# Nanobody recognition of a plant short-chain dehydrogenase

A surface that mixes nonpolar side chains, charges and exposed backbone poses a chemical dilemma: a binder must cover the oily parts without stripping polar groups of water and leaving them unpaired. Here that surface belonged to a short-chain dehydrogenase from a flowering plant, possibly a single domain of it, and the binder was a nanobody. All structures and effects on binding were computed, not measured.

Target sequence: MRGHNSMENQGKKVLLTSNGDEISINIAYHLAQRGCRLVLMGNEGQLRSAADKIKGSLSGVVSVEVVGLDMEEESEAVFDDAVEKARRVLGNLDAFVNCYSYEGELTD

Starting nanobody: QVQLVESGGGLVQAGGSLRLSCAASGRTFSSDIMGWFRQAPGKEREFVAVVLWSLDLTDYAHSVKGRFTISRDNAKNTVYLQMNSLKPEDTAVYYCAVLVSVRLGRSREYWGQGTQVTVSS

The two are predicted to dock like this:
Amino acid sequence: MRGHNSMENQGKKVLLTSNGDEISINIAYHLAQRGCRLVLMGNEGQLRSAADKIKGSLSGVVSVEVVGLDMEEESEAVFDDAVEKARRVLGNLDAFVNCYSYEGELTD
Amino acid sequence: QVQLVESGGGLVQAGGSLRLSCAASGRTFSSDIMGWFRQAPGKEREFVAVVLWSLDLTDYAHSVKGRFTISRDNAKNTVYLQMNSLKPEDTAVYYCAVLVSVRLGRSREYWGQGTQVTVSS
């Protein structure tokens, strides 16, 4: 017996990286609509604005928080610290969604 | 580098069905995110459907919910969009997109060339 996809993800704690573009924010919106608790990671001011719009667009209680990180930073330690901060905000982490579009050099 | 090739578009009467395919080459998918977008003449490109494998999440634009189904064949590196009960307003160029994870929470965005879907009344 299959219900709505929105009920299958309710309560999941999701970290989503974003550059604020339409693709990443649309995914965040739909995850929030399904009842996921989100942390958006990237440019803090930009993402707080996006989080406010998502919360304002959805009825009911939604959880969309922001953790700032310069996503062009190459230090694994700096990145790991930001992830740990997001993990503390959420309590645990069920999924990691990489939506920060990157135009730099690809590493094989 | 990832190359995406869409196929399955064409001309169909309202109420009909089409199945679009998006075949990926160059690399095996390392991203959890793939989707379909469309652009009608004179309009901005809009979201149609997305799948996040790690969450067993599929989601759809409100305008296509209940009529369109996204699915994947992992063995073929192919994503499908089954489009049923087509309407003239579904007329658009349909694009497949993938977000391929790189490192440190970043992804690379790849798009196909698009396939035309035309729904006559």

Numbering runs sequentially along each chain and follows no antibody scheme. Changes were always made in the nanobody, and each design was built on and compared with the incumbent, the best design so far.

## The target's helices and acidic patch

Changing Asp59 to Tyr, Leu104 to Trp and Arg106 to Lys left computed binding about level. In CDR2, Tyr59 traded a hydrogen bond to the target's His30 for added packing on Ile27. In CDR3, Trp104 covered the same target residues as leucine, while Lys106 lost the salt bridge to Glu74. Gains and losses may have cancelled, and the starting design remained the incumbent.

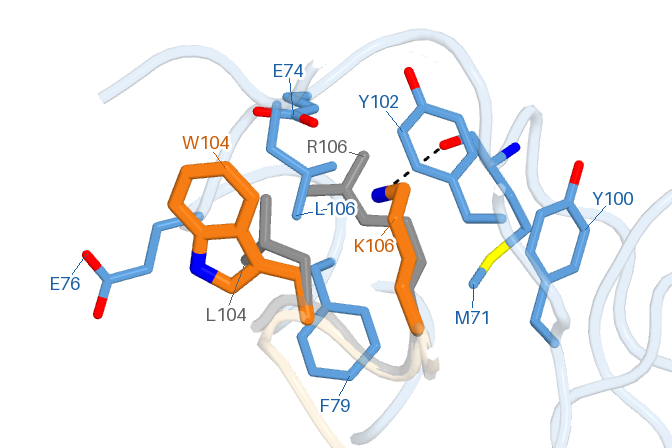
Arg106 to Lys and Leu104 to Trp near the target's Met71, Glu74 and Phe79, with old side chains gray, new ones orange and target residues blue. Only one of the repeated predictions is pictured each time, with dashes for its possible hydrogen bonds; the text goes by what most predictions agree on, which may be fewer bonds.

With Asp56 to Glu, Arg103 to Tyr, Leu104 to Trp and Tyr110 to Pro, predicted affinity was far lower. No reliable complex emerged to show why. Tyr103 could not repeat arginine's salt bridge to the target's Glu74, and proline may have distorted the base of CDR3.

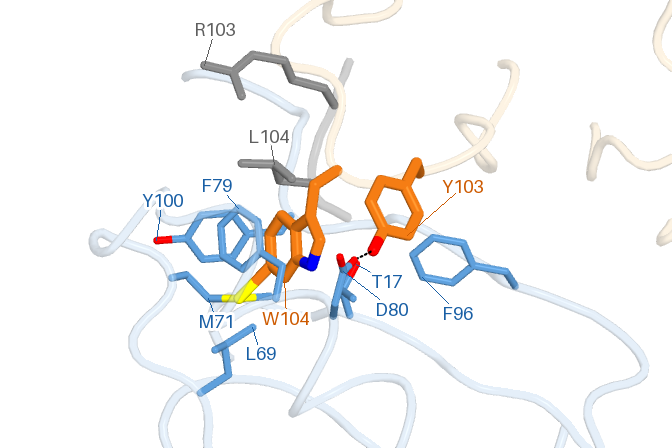
Leu104 to Trp and Arg103 to Tyr, with the target's Met71, Phe79 and Phe96.

Asp32 to Ala, Leu57 to Asp, Asp59 to Leu and Leu104 to Arg made the modelled interaction stronger. CDR2 had exchanged the places of an acid and a leucine: Asp57 now formed a salt bridge with the target's Arg34, and Leu59 spread across Ile27, His30, Leu31 and Arg34. Arg104 still lay against the target's Phe79 but also paired with Glu74 and Glu76. Ala32, in CDR1, made no lasting contact. The better matching of charge and nonpolar surface probably helped, though no change was isolated. All four passed into the new incumbent.

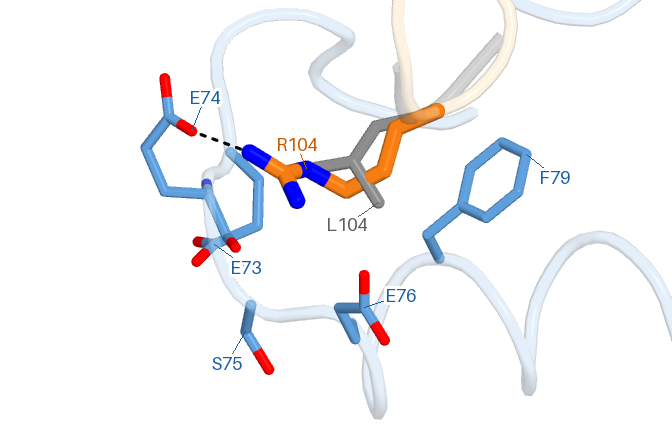
Leu104 to Arg beside the target's Glu74, Glu76 and Phe79.

## CDR2 and the target's strands

Thr58 to Val made little difference to computed binding. This CDR2 residue bonded to the target's Arg34 through its backbone, which valine did equally well.

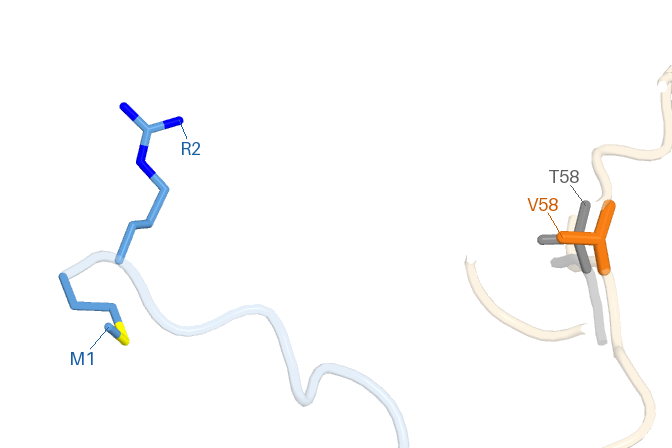
Thr58 to Val, with the target's Met1 and Arg2.

After Ser54 to Glu, predicted affinity was essentially unchanged. Serine's hydrogen bond to the backbone of the target's Phe96 disappeared, and glutamate only grazed the strand, so that bond appeared dispensable. Neither this change nor Val58 was kept.

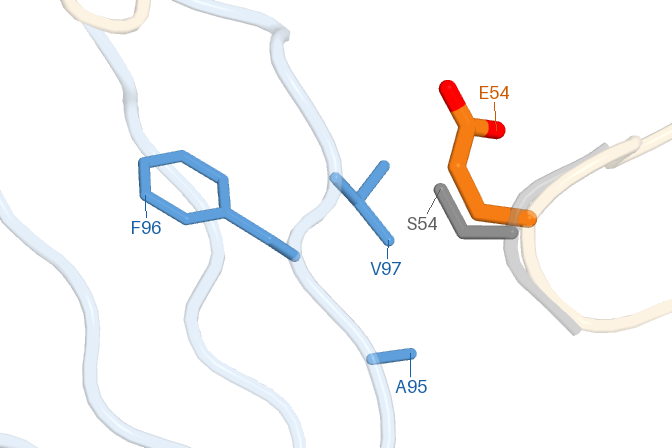
Ser54 to Glu beside the target's Ala95, Phe96 and Val97.

Computed binding went down when Leu52 to Phe, Leu99 to Ile and Ser107 to Asn were combined. Phe52 reached the target's Val97 but left Leu31, while Ile99 kept leucine's partners. Asn107 gained a hydrogen bond to the target's Asn98 but lost the backbone pairing with Tyr100. The larger side chains at 52 and 107 may have disturbed a close fit.

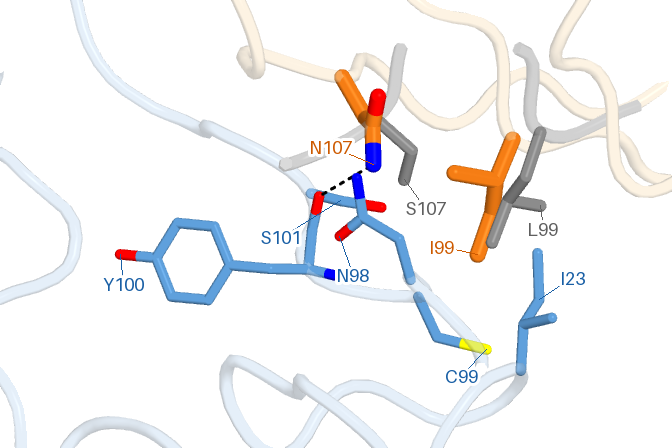
Ser107 to Asn and Leu99 to Ile near the target's Ile23, Asn98 and Tyr100.

## Polar groups along CDR2 and CDR3

Leu59 to Asp, Arg103 to Asn and Gly105 to Thr left the modelled interaction much weaker. Of leucine's partners on the target helix, Asp59 retained only His30. Thr105 touched the target's Met71 and Phe79 but gave up glycine's backbone bond to Thr17, perhaps for lack of room. A new backbone bond from Asn103 to the target's Asn98 evidently did not compensate.

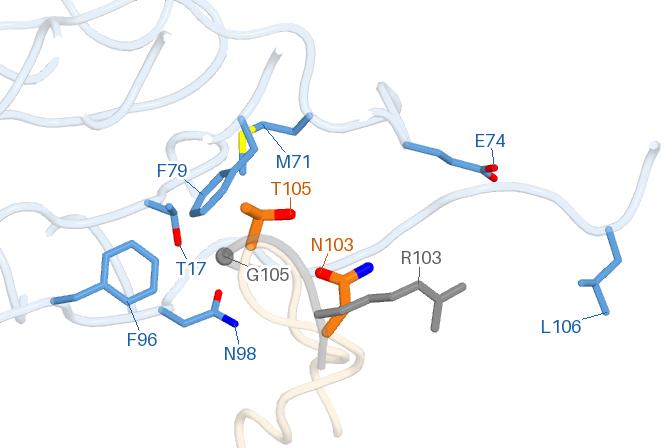
Gly105 to Thr and Arg103 to Asn among the target's Thr17, Met71, Phe79 and Asn98.

Ser101 to Asn, in CDR3, had no clear effect on predicted affinity and was not kept. A hydrogen bond to the target's Asn98 became simple packing, apparently at little cost.

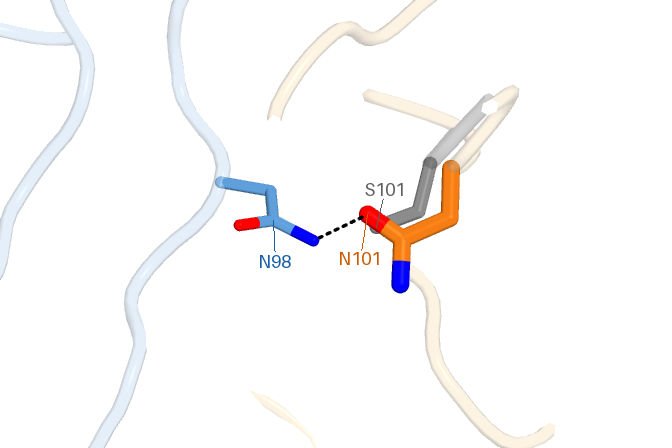
The nanobody's Ser101 to Asn beside the target's Asn98.

Val50 to Asn, Ser54 to Arg, Asp57 to Asn and Arg108 to Gln sent computed binding sharply down. The binder could not be placed reliably, so the cause was uncertain. The changes put a polar group where valine had touched the target's Ile27 and removed the charge that had paired with Arg34.

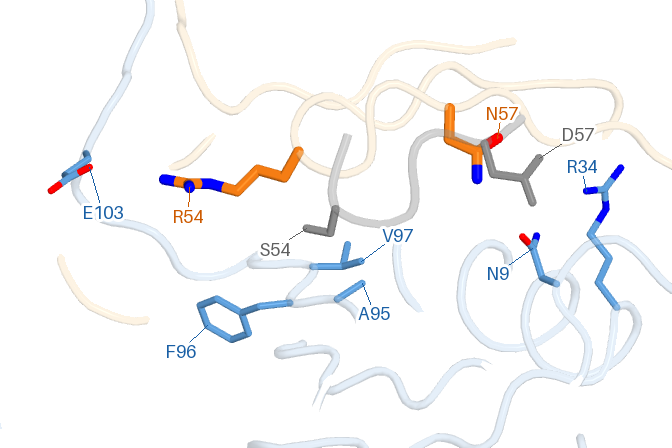
Ser54 to Arg and Asp57 to Asn, with the target's Arg34, Ala95 and Phe96.

## The base of CDR3

With Glu109 to His alone, predicted affinity was higher. Glutamate had sat close to the target's Asp21, one negative charge against another. Histidine hydrogen-bonded to that aspartate and to the backbone of Cys99, while still packing on Ile23. Relief of repulsion was a likely contributor, although other contacts shifted too, with the binder's Arg104 moving from Glu74 to Asp80. His109 joined the incumbent.

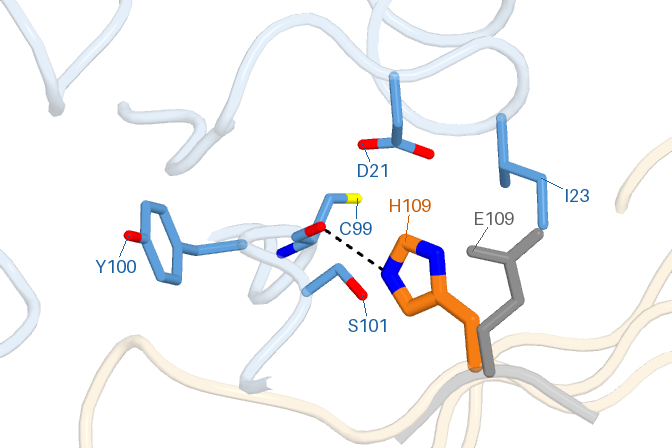
Glu109 to His among the target's Asp21, Ile23, Cys99 and Ser101.

The modelled interaction became far weaker with Leu59 to Ser, Leu99 to Thr and Arg104 to Lys. Ser59 touched only His30 on the target helix, and Thr99 scarcely reached Ile23 and Cys99. Lys104 still formed salt bridges, to the target's Glu76 and Asp80, so lost nonpolar packing seemed the likelier cause.

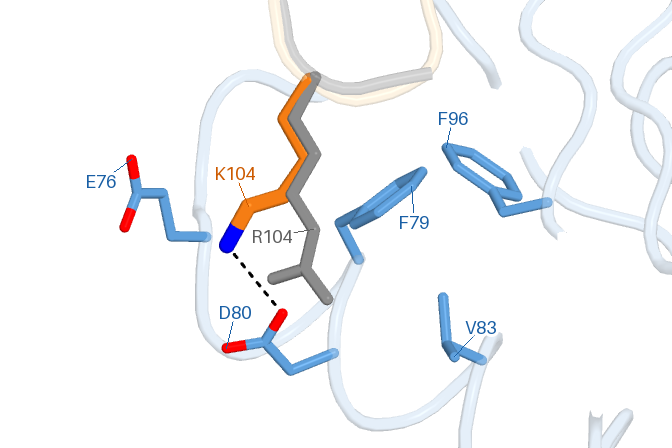
Arg104 to Lys near the target's Glu76, Phe79 and Asp80.

For Leu55 to Ile, Arg108 to Ser and His109 to Phe, computed binding went down steeply. Ile55 kept the target's Ala95 but lost Val14 and Leu31. Ser108 gave up arginine's hydrogen bonds to the backbone of the target's Tyr102 and Gly104, and Phe109 preserved histidine's packing without its hydrogen bonds. Any of these losses could have mattered.

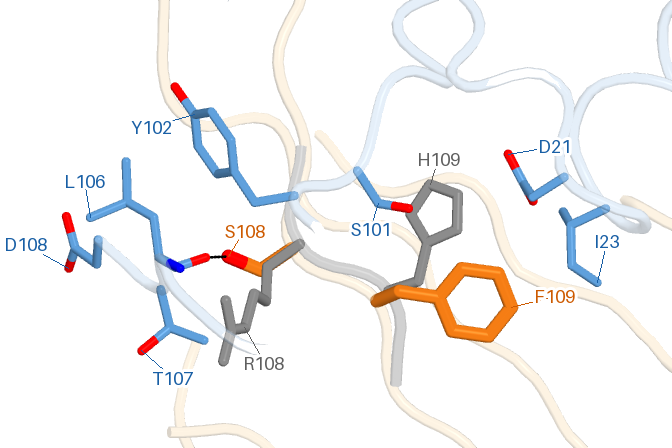
His109 to Phe and Arg108 to Ser, with the target's Asp21, Ile23, Tyr102 and Leu106.

## Where CDR1 and CDR3 meet the target

Ile33 to Val left predicted affinity much as it was, and the incumbent stood. Both side chains merely brushed the target around Ile27, so a methyl group in CDR1 had little to contribute.

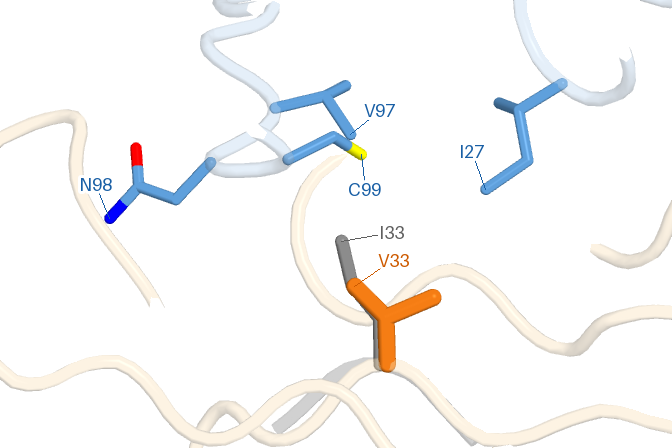
Ile33 to Val near the target's Ile27, Val97 and Cys99.

When Ile33 to Val was joined by Leu99 to Val and Val102 to Leu, the modelled interaction got stronger. Val33 now packed on the target's Ile27, and Val99 retained Ile23 and Cys99. Leu102 stayed against the target's Tyr102 and gained a backbone bond to Asn98, while the binder's Arg104 and Arg106 both formed salt bridges with Glu74. Since Val33 alone had been neutral, the CDR3 changes were probably needed, perhaps to reseat the loop. All three were carried forward.

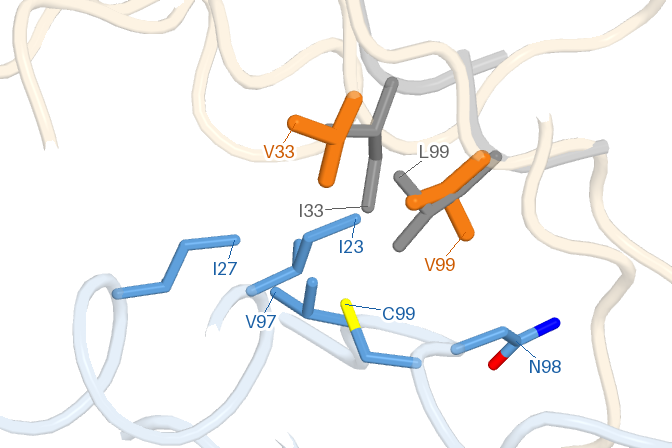
Leu99 to Val and Ile33 to Val, with the target's Ile23, Ile27 and Cys99.

## The two flanks of the interface

Ser54 to Arg barely moved computed binding and was not retained. Like glutamate earlier, arginine lost the bond to the target's Phe96 and hardly touched it. This position seemed indifferent to charge.

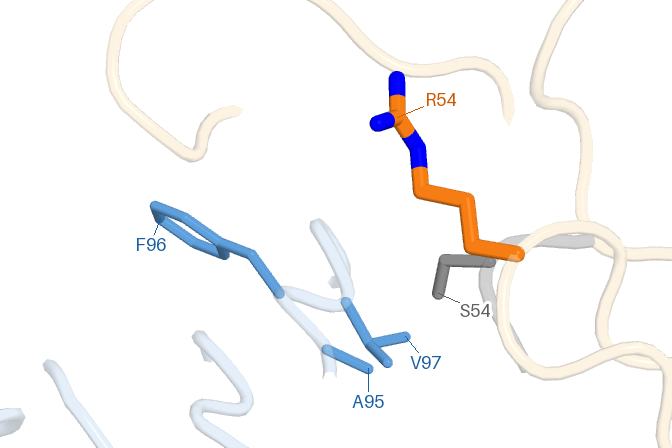
Ser54 to Arg beside the target's Ala95, Phe96 and Val97.

Thr58 to Tyr, Arg104 to His and Arg106 to Lys gave a similar predicted affinity, leaving the incumbent in place. Tyr58 preserved the backbone bond to the target's Arg34. His104 and Lys106 lost the salt bridges to the acidic patch but packed on the target's Phe79 and Met71, respectively, suggesting that packing could stand in for those ion pairs.

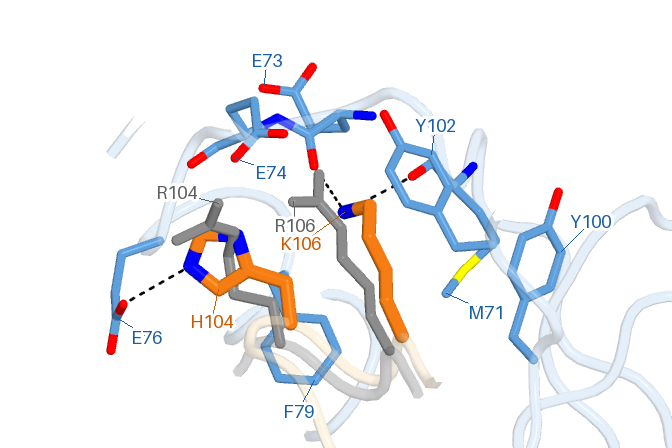
Arg106 to Lys and Arg104 to His near the target's Met71, Glu74, Glu76 and Phe79.

With Ala32 to Asp, Leu59 to Asp, Arg104 to Gly and His109 to Arg, computed binding went far down. No dependable arrangement of the chains was found. Losing Leu59 from the target helix and the side chain that covered Phe79 may have contributed, but Arg109 could not be judged separately.

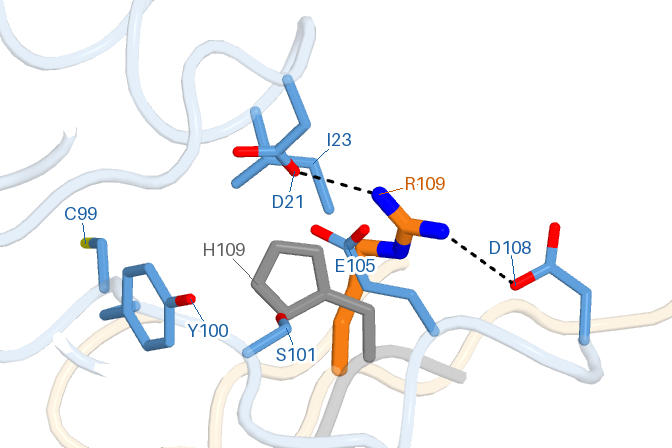
His109 to Arg, with the target's Asp21, Ile23 and Ser101.

Leu52 to Ile, Leu102 to Val and His109 to Met made the modelled interaction weaker. Ile52 touched the target's Val97 in place of Ile27 and Leu31. Val102 lacked the backbone bond to the target's Asn98, and Met109 filled histidine's place without bonding to Cys99. Similar bulk was apparently not enough.

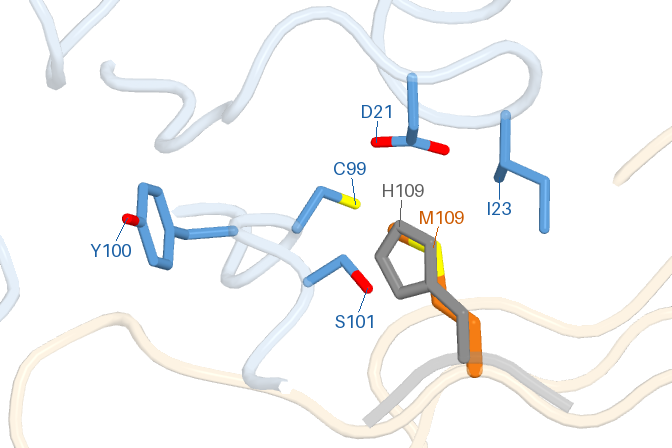
His109 to Met among the target's Asp21, Ile23, Cys99 and Ser101.

## What the site asks of a binder

The best design overall carried Ala32, Val33, Asp57, Leu59, Val99, Leu102, Arg104 and His109. Its interface was confidently modelled, and its predicted affinity was far higher than at the start.

Final nanobody: QVQLVESGGGLVQAGGSLRLSCAASGRTFSSAVMGWFRQAPGKEREFVAVVLWSLDDTLYAHSVKGRFTISRDNAKNTVYLQMNSLKPEDTAVYYCAVVVSLRRGRSRHYWGQGTQVTVSS

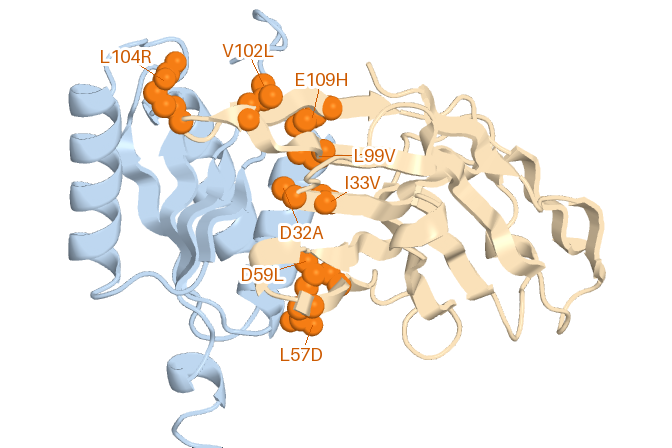
The whole final complex, with the target pale blue, the binder pale orange and side chains that differ from the start as orange spheres.

The predictions favored nonpolar cover for the target's Ile23, Ile27 and Leu31, supplied by leucines at binder positions 52, 55 and 59 and an aliphatic residue at 99. An acid at 57 suited the target's Arg34. In CDR3, the favored arrangement had Leu102, Gly105 and Ser107 making backbone bonds, and Arg108 reaching the backbone of the target's loop. The best-isolated preference was for histidine over glutamate at 109, beside the target's Asp21.

Positions 104 and 106 accepted several large side chains, with arginines complementing the acidic patch, while 54 and 58 were permissive. The predictions argued against like charge near the target's Asp21 and, on evidence from combined changes, against small polar residues at 59 and 99, reshaping the leucines at 52 and 55, and crowding positions 105 and 107.